# A nanobody against Lachnospiraceae phosphoglycerate mutase

A methionine set between a proline and an arginine marked the binding site on this target, a phosphoglycerate mutase from Lachnospiraceae. Its loop also carried an isoleucine and a lysine, and lay next to a helical stretch rich in charged and polar residues. The binder was a nanobody (VHH) of 117 residues. All structures and binding outcomes described here came from computer models of the complex, and none was measured.

Target sequence: MKIFIMRHGETDFNQAHRLQGQKDIPLNENGRDQARLAAEEFRQRGILFNRVISSPLFRARETAKIVSRQEDMEIFNSLMEIDFGRYEGIKYEDIDENMRNFFHDPQKFIPMRKMESYTHLFERISHFLDWLKQLEGEGNLLILSHGAAIHAMMNQIYQLKLYDFWKQPIGNCGYFVVEIQDGQFRVVEENFRDGKNNYLKK

Starting nanobody: EVQLVESGGGLVQTGGSLRLSCTASGSISDFLVMGWYRQVPGTQYELVAGIEDDDETTYEDSVKGRFTISRDNAKNTLYLQMNSLKPEDTGMYYCAGLRVGAKEFSWGQGTQVTVSS

This is the structural model for those sequences.
């Protein structure tokens, strides 16, 4: 079983470089085009998805629908983006040092303004990954999630230090592929699509 | 510019306690968040504990249950009560905070904590 872990397509908040957490922002038309391109690329490779899992947020569900060409999907709240709390919608250029630390020096970050902590994000993602490790079957599984949530998955799957949390950017409709081998994840493909709307430079 | 001044560091045996204080030159009620950071020379700073203007607290995992952050607005002082100290708690401890409307933290000069076996 191959597991495709993908970030949703572009939104207007991504295009405007605004912090986007759990506000239910839809894809913009470029984001829909990105998803259609990904769907066509998978079709040309003969990749069909037996099972689709998504964050409840509309931008993730819509990306999943377009990429998989399916309406049927399972929803996991644990796959939602980090809750930016009252930082939601602030432009990246206007963030304070605490939020700069969130992106550049994670060990210095203090959760404030109702923002979710790294600890809480890691806990809900760890529970999801533990569940995912127990799955059996053949075929392809598509998982749609968000930037920080996917970085939390990458942190555990690639065994990264917190300092390296943001080291590998993932663009809109960027993804990586894992297999489960002896109860452990093994990365078998990477297509991170370093996008224009990343919060961090590579 | 607000100045932050730490005190209360020192040498203590494993299992002992210290209380760090951080006094502000201005009102600490003007800070959105304040915290204690620590550093062993040659390493990065790490957050030990943080407290928001509504008294919500955050603790680094290795200090949960042993350390308590608090503040006294009337005394313009932030505290860190450190119990059950371990040698790995040794380091320079800094008080820091982000004022309403500021883009940058204000930092103290630090106070040394040394935990001997």
């Amino acid at each position: 079983m191959k597991i495709f872990i993908m970030r949703h397509g572009e939104t207007d908040f991504n295009q405007a470089h605004r912090l986007q957490g759990q506000k239910d922002i839809p894809l913009n038309e470029n984001g829909r085009d990105q998803a259609r391109l990904a769907a066509e690329e998978f079709r040309q490779r003969g990749i069909l998805f037996n099972r689709v899992i998504s964050s409840p947020l509309f931008r993730a569900r819509e990306t999943a629908k377009i990429v998989s060409r399916q309406e049927d999907m399972e929803i996991f709240n644990s796959l939602m983006e980090i809750d930016f709390g009252r930082y939601e919608g602030i432009k990246y250029e206007d963030i304070d040092e605490n939020m700069r630390n969130f992106f550049h020096d994670p060990q210095k970050f203090i959760p404030m303004r109702k923002m979710e902590s790294y600890t809480h994000l890691f806990e809900r993602i760890s529970h999801f990954l533990d569940w995912l490790k127990q799955l059996e079957g053949e075929g392809n599984l598509l998982i749609l999630s968000h930037g920080a949530a996917i970085h939390a998955m990458m942190n555990q799957i690639y065994q990264l230090k917190l300092y390296d949390f943001w080291k590998q950017p993932i663009g809109n409709c960027g993804y990586f592929v894992v297999e489960i081998q002896d109860g452990q994840f093994r990365v078998v493909e990477e297509n991170f699509r370093d996008g224009k709307n990343n919060y961090l430079k590579k | 510019e607000v100045q932050l001044v730490e005190s209360g560091g020192g040498l203590v045996q494993t299992g002992g306690s210290l209380r760090l204080s951080c006094t502000a030159s201005g009102s600490i009620s003007d800070f959105l968040v304040m915290g204690w950071y620590r550093q062993v020379p040659g390493t990065q700073y790490e957050l030990v504990a943080g407290i928001e203007d509504d008294d919500e607290t955050t603790y680094e995992d290795s200090v949960k249950g042993r350390f308590t952050i608090s503040r006294d607005n009337a005394k313009n002082t932030l505290y860190l009560q450190m119990n059950s100290l371990k040698p790995e708690d040794t380091g320079m401890y800094y008080c820091a905070g982000l004022r309403v409307g500021a883009k940058e933290f204000s930092w103290g000069q630090g106070t040394q904590v040394t935990v001997s076996s």

Residues were numbered sequentially along each chain, without an antibody numbering scheme. Each design was made from the best one so far, called the current lead, and compared with it.

## CDR1, CDR2 and the loop around Met112

The first change was E52D in CDR2, where the nanobody's Glu52 lay against the target's Met112 and hydrogen-bonded to the backbone of Arg113. Predicted binding was stronger, and this design became the current lead. Asp52 stayed against Met112 but lacked the hydrogen bond, so the contacts did not explain the gain. The shorter, less flexible acid may simply have fitted more easily beside the loop.

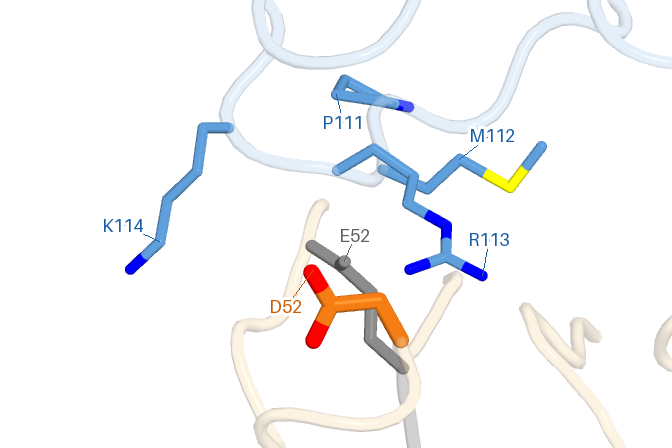
E52D beside target residues Pro111 to Lys114, with the old side chain in gray, the new one in orange and the target's residues in blue. Each close-up shows one of several predicted models, with close polar atoms joined by dashes; the text follows the consensus of the predictions, so the two can differ.

In CDR1, L32D replaced a leucine that in the current lead only grazed the target's Met112 and Arg113. The change was predicted to be advantageous and was carried forward. Asp32 sat more closely against Met112, although the nanobody's Leu47 and Lys103 lost backbone hydrogen bonds to the target's Gln107 and Arg100, respectively. An acid might have suited the positively charged surroundings, but no salt bridge appeared and the reason remained uncertain.

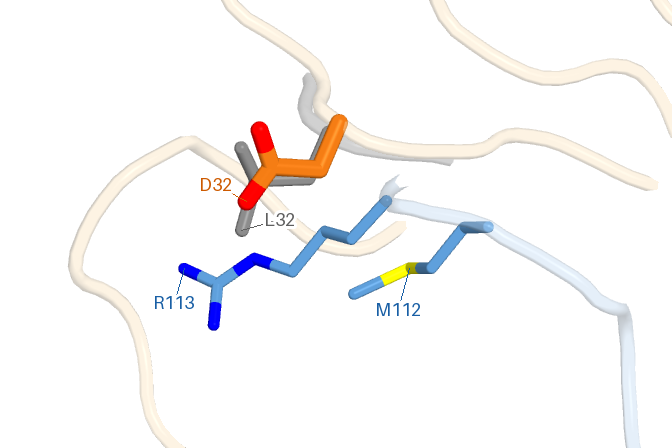
L32D with the target's Met112 and Arg113.

The next design combined D32L, a return to leucine, with T58S in CDR2. Asp32 had rested on the target's Met112 and Thr58 on Pro111. Predicted affinity was higher, and the pair passed into the current lead. Leu32 and Ser58 kept those partners. The nanobody's Asp52 gained a hydrogen bond to the Arg113 backbone and its Lys103 recovered the one to Arg100, while its Leu98 lost contact with Met112.

This design differed from the E52D design only by T58S, so the net gain over that earlier lead belonged to the serine. Removing a methyl group perhaps let CDR2 settle better against the loop. Whether leucine or aspartate was preferable alongside Ser58 was not tested.

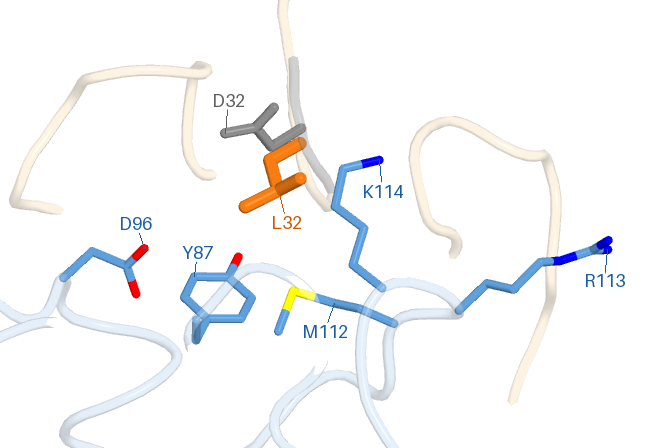
D32L with the target's Met112, Arg113 and Lys114, and with Tyr87 and Asp96 also drawn.

E56D shortened a CDR2 glutamate that formed a salt bridge with the target's Arg113. It was predicted to be tolerated, with no clear gain, and the current lead kept Glu56. Asp56 made the same salt bridge, probably because the long arginine side chain could reach either acid.

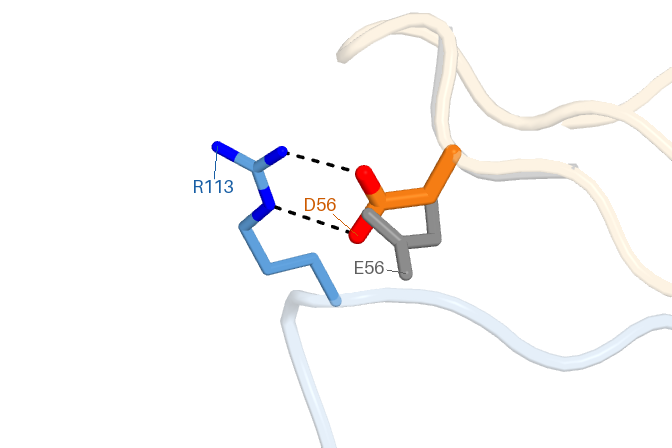
E56D with the target's Arg113.

Val33 in CDR1 touched both Ile110 and Met112 of the target, and V33Y exchanged it for an aromatic residue. Predicted binding was much weaker. Tyr33 still reached both partners, but the nanobody shifted. Its framework Tyr37 lost both its packing and its hydrogen bond with the target's Lys108, and its Leu32 moved from Met112 to Arg113. The ring was apparently too large for a space that valine filled comfortably.

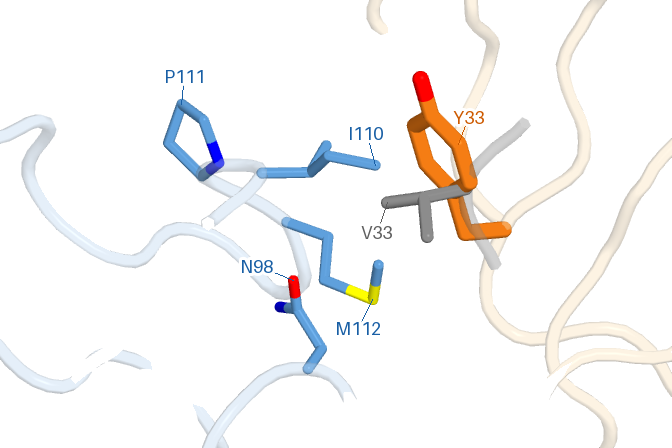
V33Y among the target's Asn98, Ile110, Pro111 and Met112.

G35W and E56W then introduced tryptophans in CDR1 and CDR2 together. Gly35 had made only marginal contact with the target's Ile110, and Glu56 had paired with Arg113. The combination was predicted to be severely damaging, and the model gave no reliable placement of the nanobody. Crowding near Ile110 and removal of the charge facing Arg113 were both plausible causes, which this design could not separate.

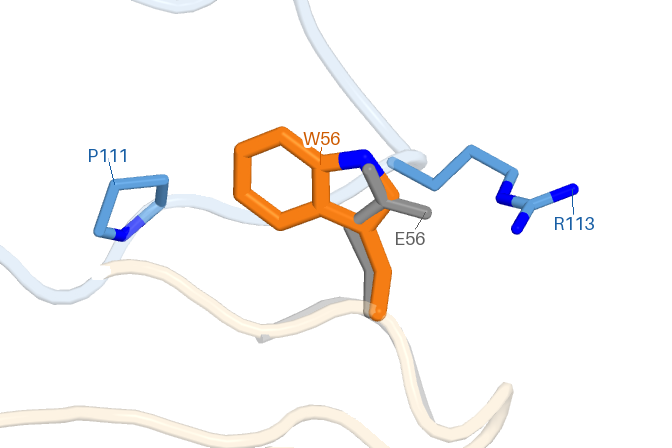
E56W overlaid on the current lead's pose, with the target's Pro111 and Arg113.

## CDR3 and the helical stretch around Glu97

Two neighboring CDR3 residues were changed in E104W and F105S. Glu104 formed a salt bridge with the target's Arg100 while lying near the like-charged Glu97. Phe105 packed against the target's Glu97, Asn98 and Ile110, and its backbone hydrogen-bonded to Glu97. Predicted affinity was far lower.

Trp104 hardly reached Glu97 and made no salt bridge. Ser105 kept the backbone bond and added a side-chain hydrogen bond to Glu97, but the ring's packing was gone. The nanobody's Tyr37 also stopped packing against Lys108 and Ile110, and its Lys103 lost a bond to Asp94. Relieving the charge repulsion seemed poor compensation for these losses, though neither change could be blamed alone.

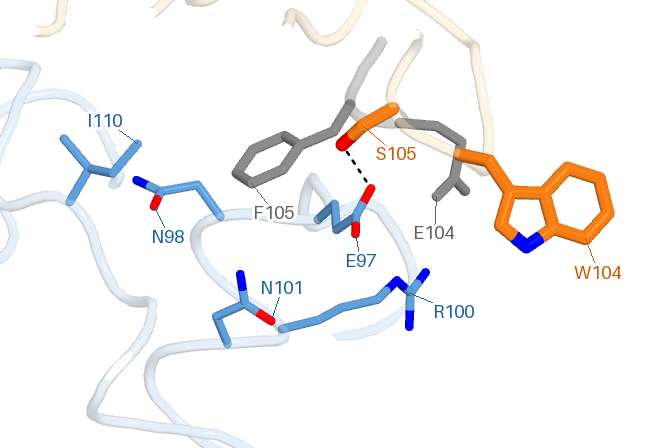
E104W and F105S with the target's Glu97, Asn98, Arg100, Asn101 and Ile110.

K103Y altered a CDR3 lysine whose side chain hydrogen-bonded to the backbone of the target's Asp94, and whose own backbone bonded to Glu97 and Arg100. Predicted binding was about the same, so the current lead retained lysine. Tyr103 gave up the Asp94 bond and preserved the others. This position appeared to contribute mainly through its backbone.

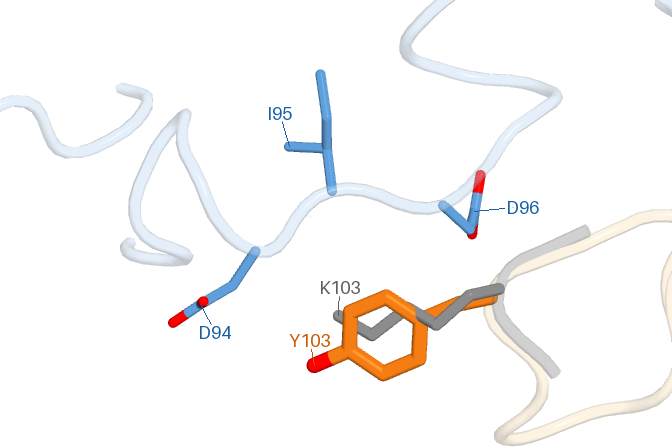
K103Y beside the target's Asp94, Ile95 and Asp96.

## The surface facing Ile110 and Asp96

G35D placed an acid at the CDR1 glycine that just brushed the target's Ile110. Predicted binding was far weaker, and no dependable bound arrangement emerged. A charged side chain was probably hard to accommodate beside the hydrophobic isoleucine. Together with the earlier tryptophan design, this suggested little spare room at position 35, although only the aspartate was tested alone.

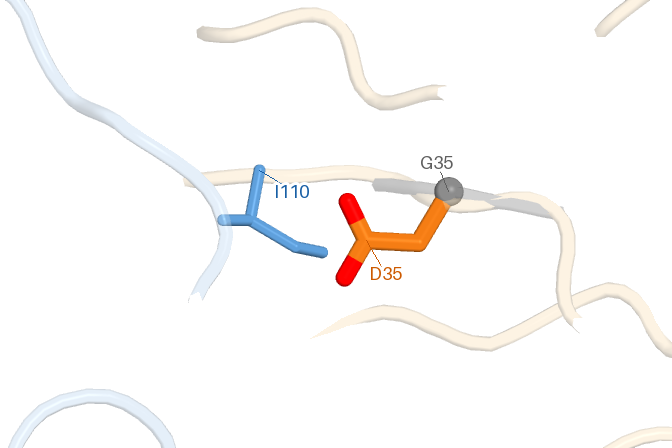
G35D overlaid on the current lead's pose, with the target's Ile110.

L32F and L98F turned two leucines into phenylalanines. Leu32 in CDR1 had contacted the target's Met112, and Leu98 in CDR3 had contacted Asp96. The pair was predicted to be highly damaging, and the complex could not be modelled with confidence. The rigid rings may have overfilled the interface, but it was unclear whether one or both were responsible.

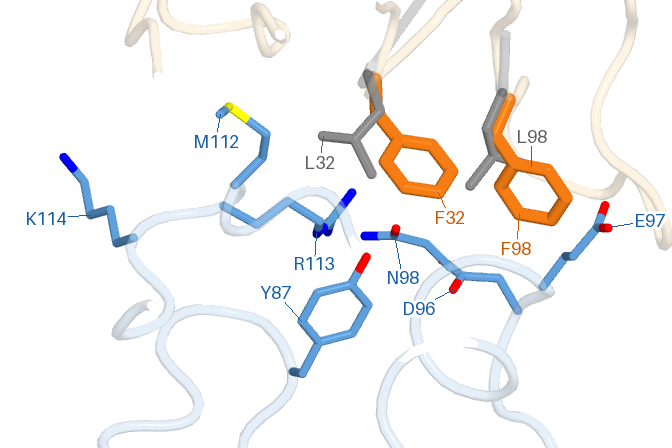
L32F and L98F with nearby target residues, including Asp96, Asn98, Met112 and Arg113.

Gly50 in CDR2 was another glycine in faint contact with the target's Ile110, and G50E gave it a long acidic side chain. Predicted affinity fell steeply. In a shifted pose, Glu50 lay against Arg113 and hydrogen-bonded to the backbone of Arg113 and Lys114. The nanobody's Val33 left Ile110 and Met112 for Arg113, its Leu32 came off Met112, and its Tyr37 moved onto that methionine. Its Gln44 also bonded to the target's Gln107 backbone. The glutamate probably could not fit in the original arrangement, and the new polar contacts did not appear to repay the lost hydrophobic packing.

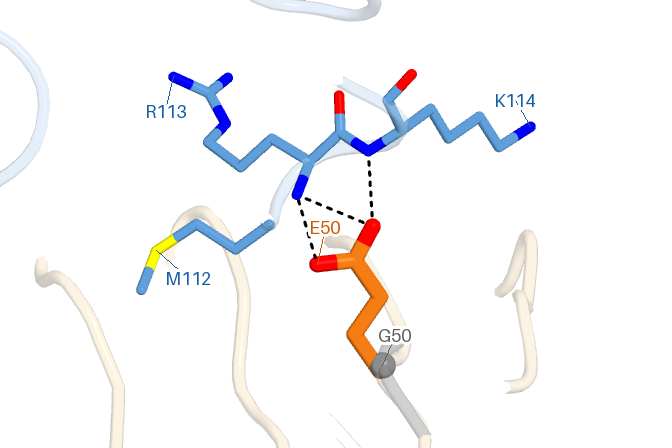
G50E with the target's Met112, Arg113 and Lys114, the previous binder overlaid on the new pose.

With L98K, a positive charge replaced the CDR3 leucine that rested against the target's Asp96. This was predicted to be very damaging, leaving no trustworthy pose. A lysine near an aspartate could in principle form a salt bridge, but proximity does not guarantee suitable geometry. The leucine's compact nonpolar shape may have mattered more, either at the interface or in supporting CDR3.

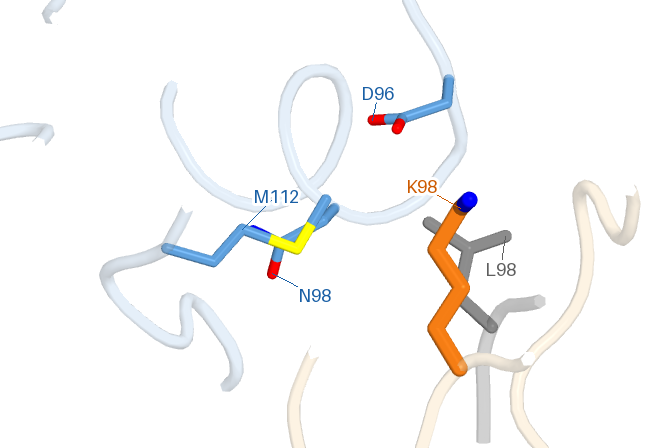
L98K with the target's Asp96, Asn98 and Met112.

Another design paired M34E in CDR1 with L98F. Met34 had scarcely touched the target's Ile110, while Leu98 lay on Asp96. Predicted binding was again much weaker, with the nanobody's position unresolved. This methionine usually points into a nanobody's core, where a charge could disturb the fold. Phe98 had also been present in an earlier poorly placed design, so either change could have been the cause.

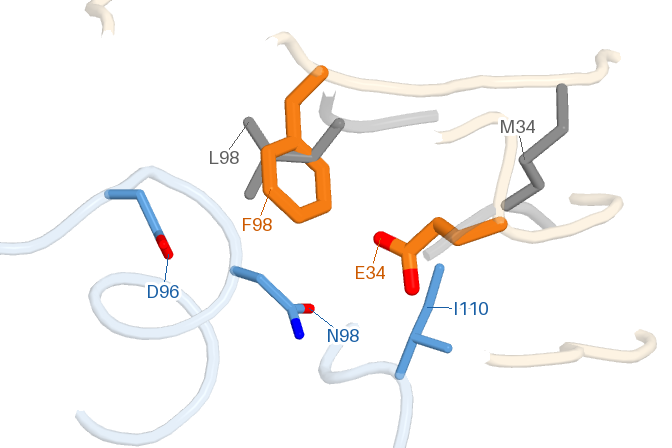
M34E and L98F overlaid on the current lead's pose, with the target's Asp96, Asn98 and Ile110.

## The flanks at Lys114 and Asn98

D53W exchanged the CDR2 aspartate that formed a salt bridge with the target's Lys114. Predicted affinity was lower, and Asp53 was retained. Trp53 found no consistent partner on the target, so the likely cost was a charge pair removed with no packing to replace it.

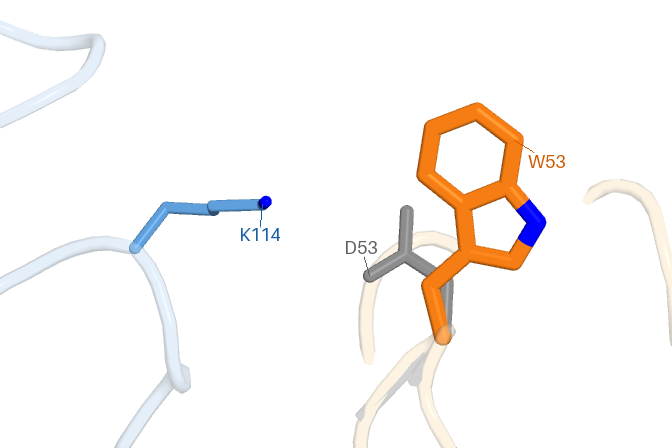
D53W with the target's Lys114.

Next door, D52G removed the side chain of a residue that touched the target's Met112 and hydrogen-bonded to the Arg113 backbone. The change was predicted to be damaging. Gly52 only skimmed Ile110 and Pro111, and the nanobody's Ser58 lost its contact with Pro111. Its Asp53 picked up a bond to the Arg113 backbone and its Leu32 touched Arg113, apparently without making up the difference. Aspartate seemed a suitable size here, maintaining contact with Met112 without the extra length of glutamate.

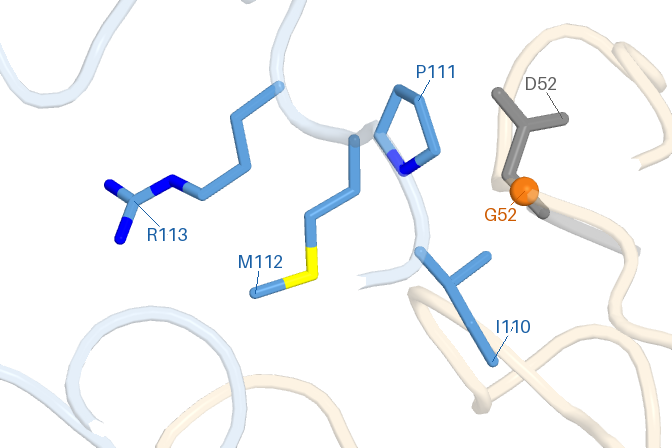
D52G beside target residues Ile110 to Arg113.

M34Y was tried together with D52E, which restored the starting glutamate. Met34 had been at the fringe of the target's Ile110, and Asp52 had engaged Met112 and the Arg113 backbone. Predicted binding weakened greatly, and no convincing pose was found. Glu52 had been compatible with binding in the starting model, which cast suspicion on a bulky tyrosine in the nanobody's core, but M34Y was never tested alone.

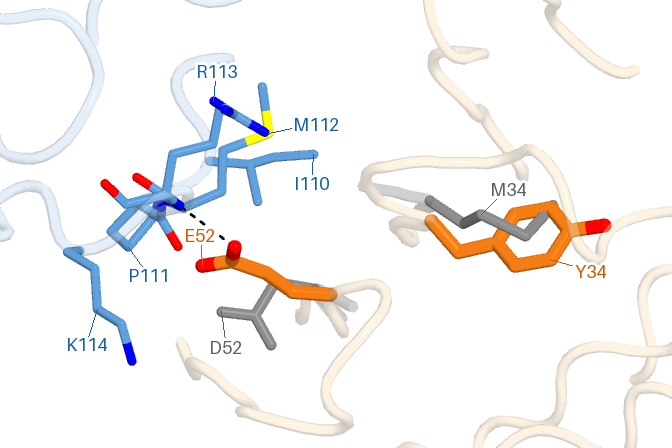
M34Y and D52E with target residues Ile110 to Lys114.

F105W enlarged the CDR3 ring that packed against the target's Glu97, Asn98 and Ile110, at a position whose backbone also bonded to Glu97. Predicted affinity was much lower, and the model could not settle the nanobody on the target. The space between the helix and Ile110 probably suited a phenyl ring but not the wider indole.

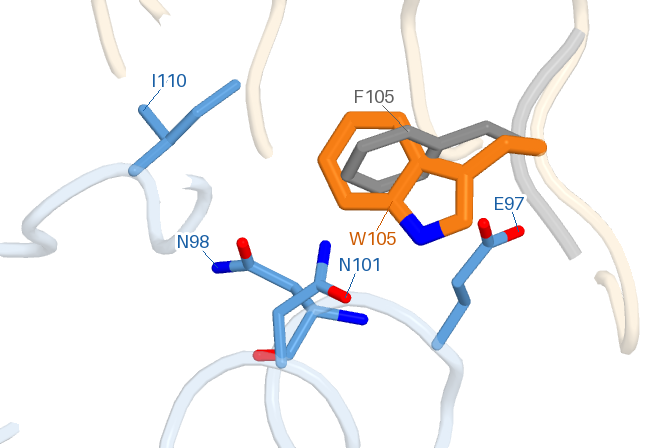
F105W overlaid on the current lead's pose, with the target's Glu97, Asn98, Asn101 and Ile110.

## The resulting complex

The best design overall was the third, which differed from the start by E52D and T58S. Its predicted binding was much stronger than that of the starting nanobody, and its interface was modelled with confidence.

Final nanobody: EVQLVESGGGLVQTGGSLRLSCTASGSISDFLVMGWYRQVPGTQYELVAGIDDDDETSYEDSVKGRFTISRDNAKNTLYLQMNSLKPEDTGMYYCAGLRVGAKEFSWGQGTQVTVSS

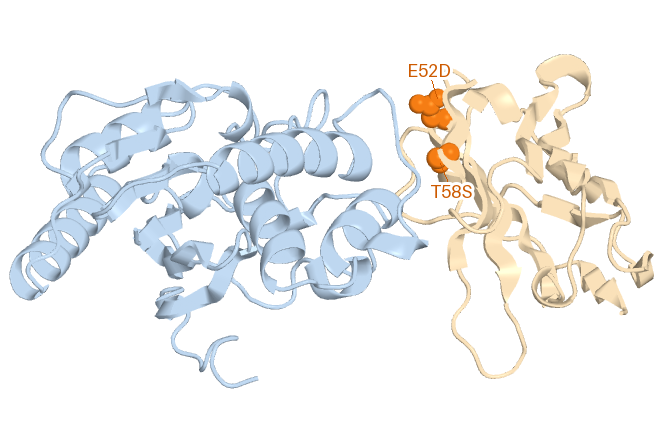
The whole final complex, with the target in pale blue, the nanobody in pale orange and the side chains that differ from the start as orange spheres.

## What this target wanted from a binder

The predictions favored a close, mostly nonpolar fit around the target's Ile110 and Met112. The nanobody's Val33 touched both, Leu32 covered Met112, and framework Tyr37 and Leu47, which were never varied, lay against Ile110 and Lys108. Glycine remained the preferred residue at positions 35 and 50, where there appeared to be little room.

Along target residues Pro111 to Lys114, the models favored a small serine at binder position 58 and acidic side chains nearby. These were aspartate at 52 against Met112 and the Arg113 backbone, aspartate at 53 for Lys114, and either acid at 56 for Arg113.

On the helical side, they favored the nanobody's Leu98 against Asp96 and Phe105 against Glu97, Asn98 and Ile110. The backbone at binder positions 103 and 105 supplied hydrogen bonds, and the side chain at 103 could be lysine or tyrosine. Glu104 paired with the target's Arg100, though its contribution was not isolated.

The predictions argued against larger rings at binder positions 33 and 105, charges at 35, 50 and 98, and removal of the acids at 52 and 53. Replacing Met34 or putting phenylalanine at 98 was also suspect, on the evidence of paired changes only. Overall, the models rewarded slight trimming in CDR2 and gave no gain for added bulk.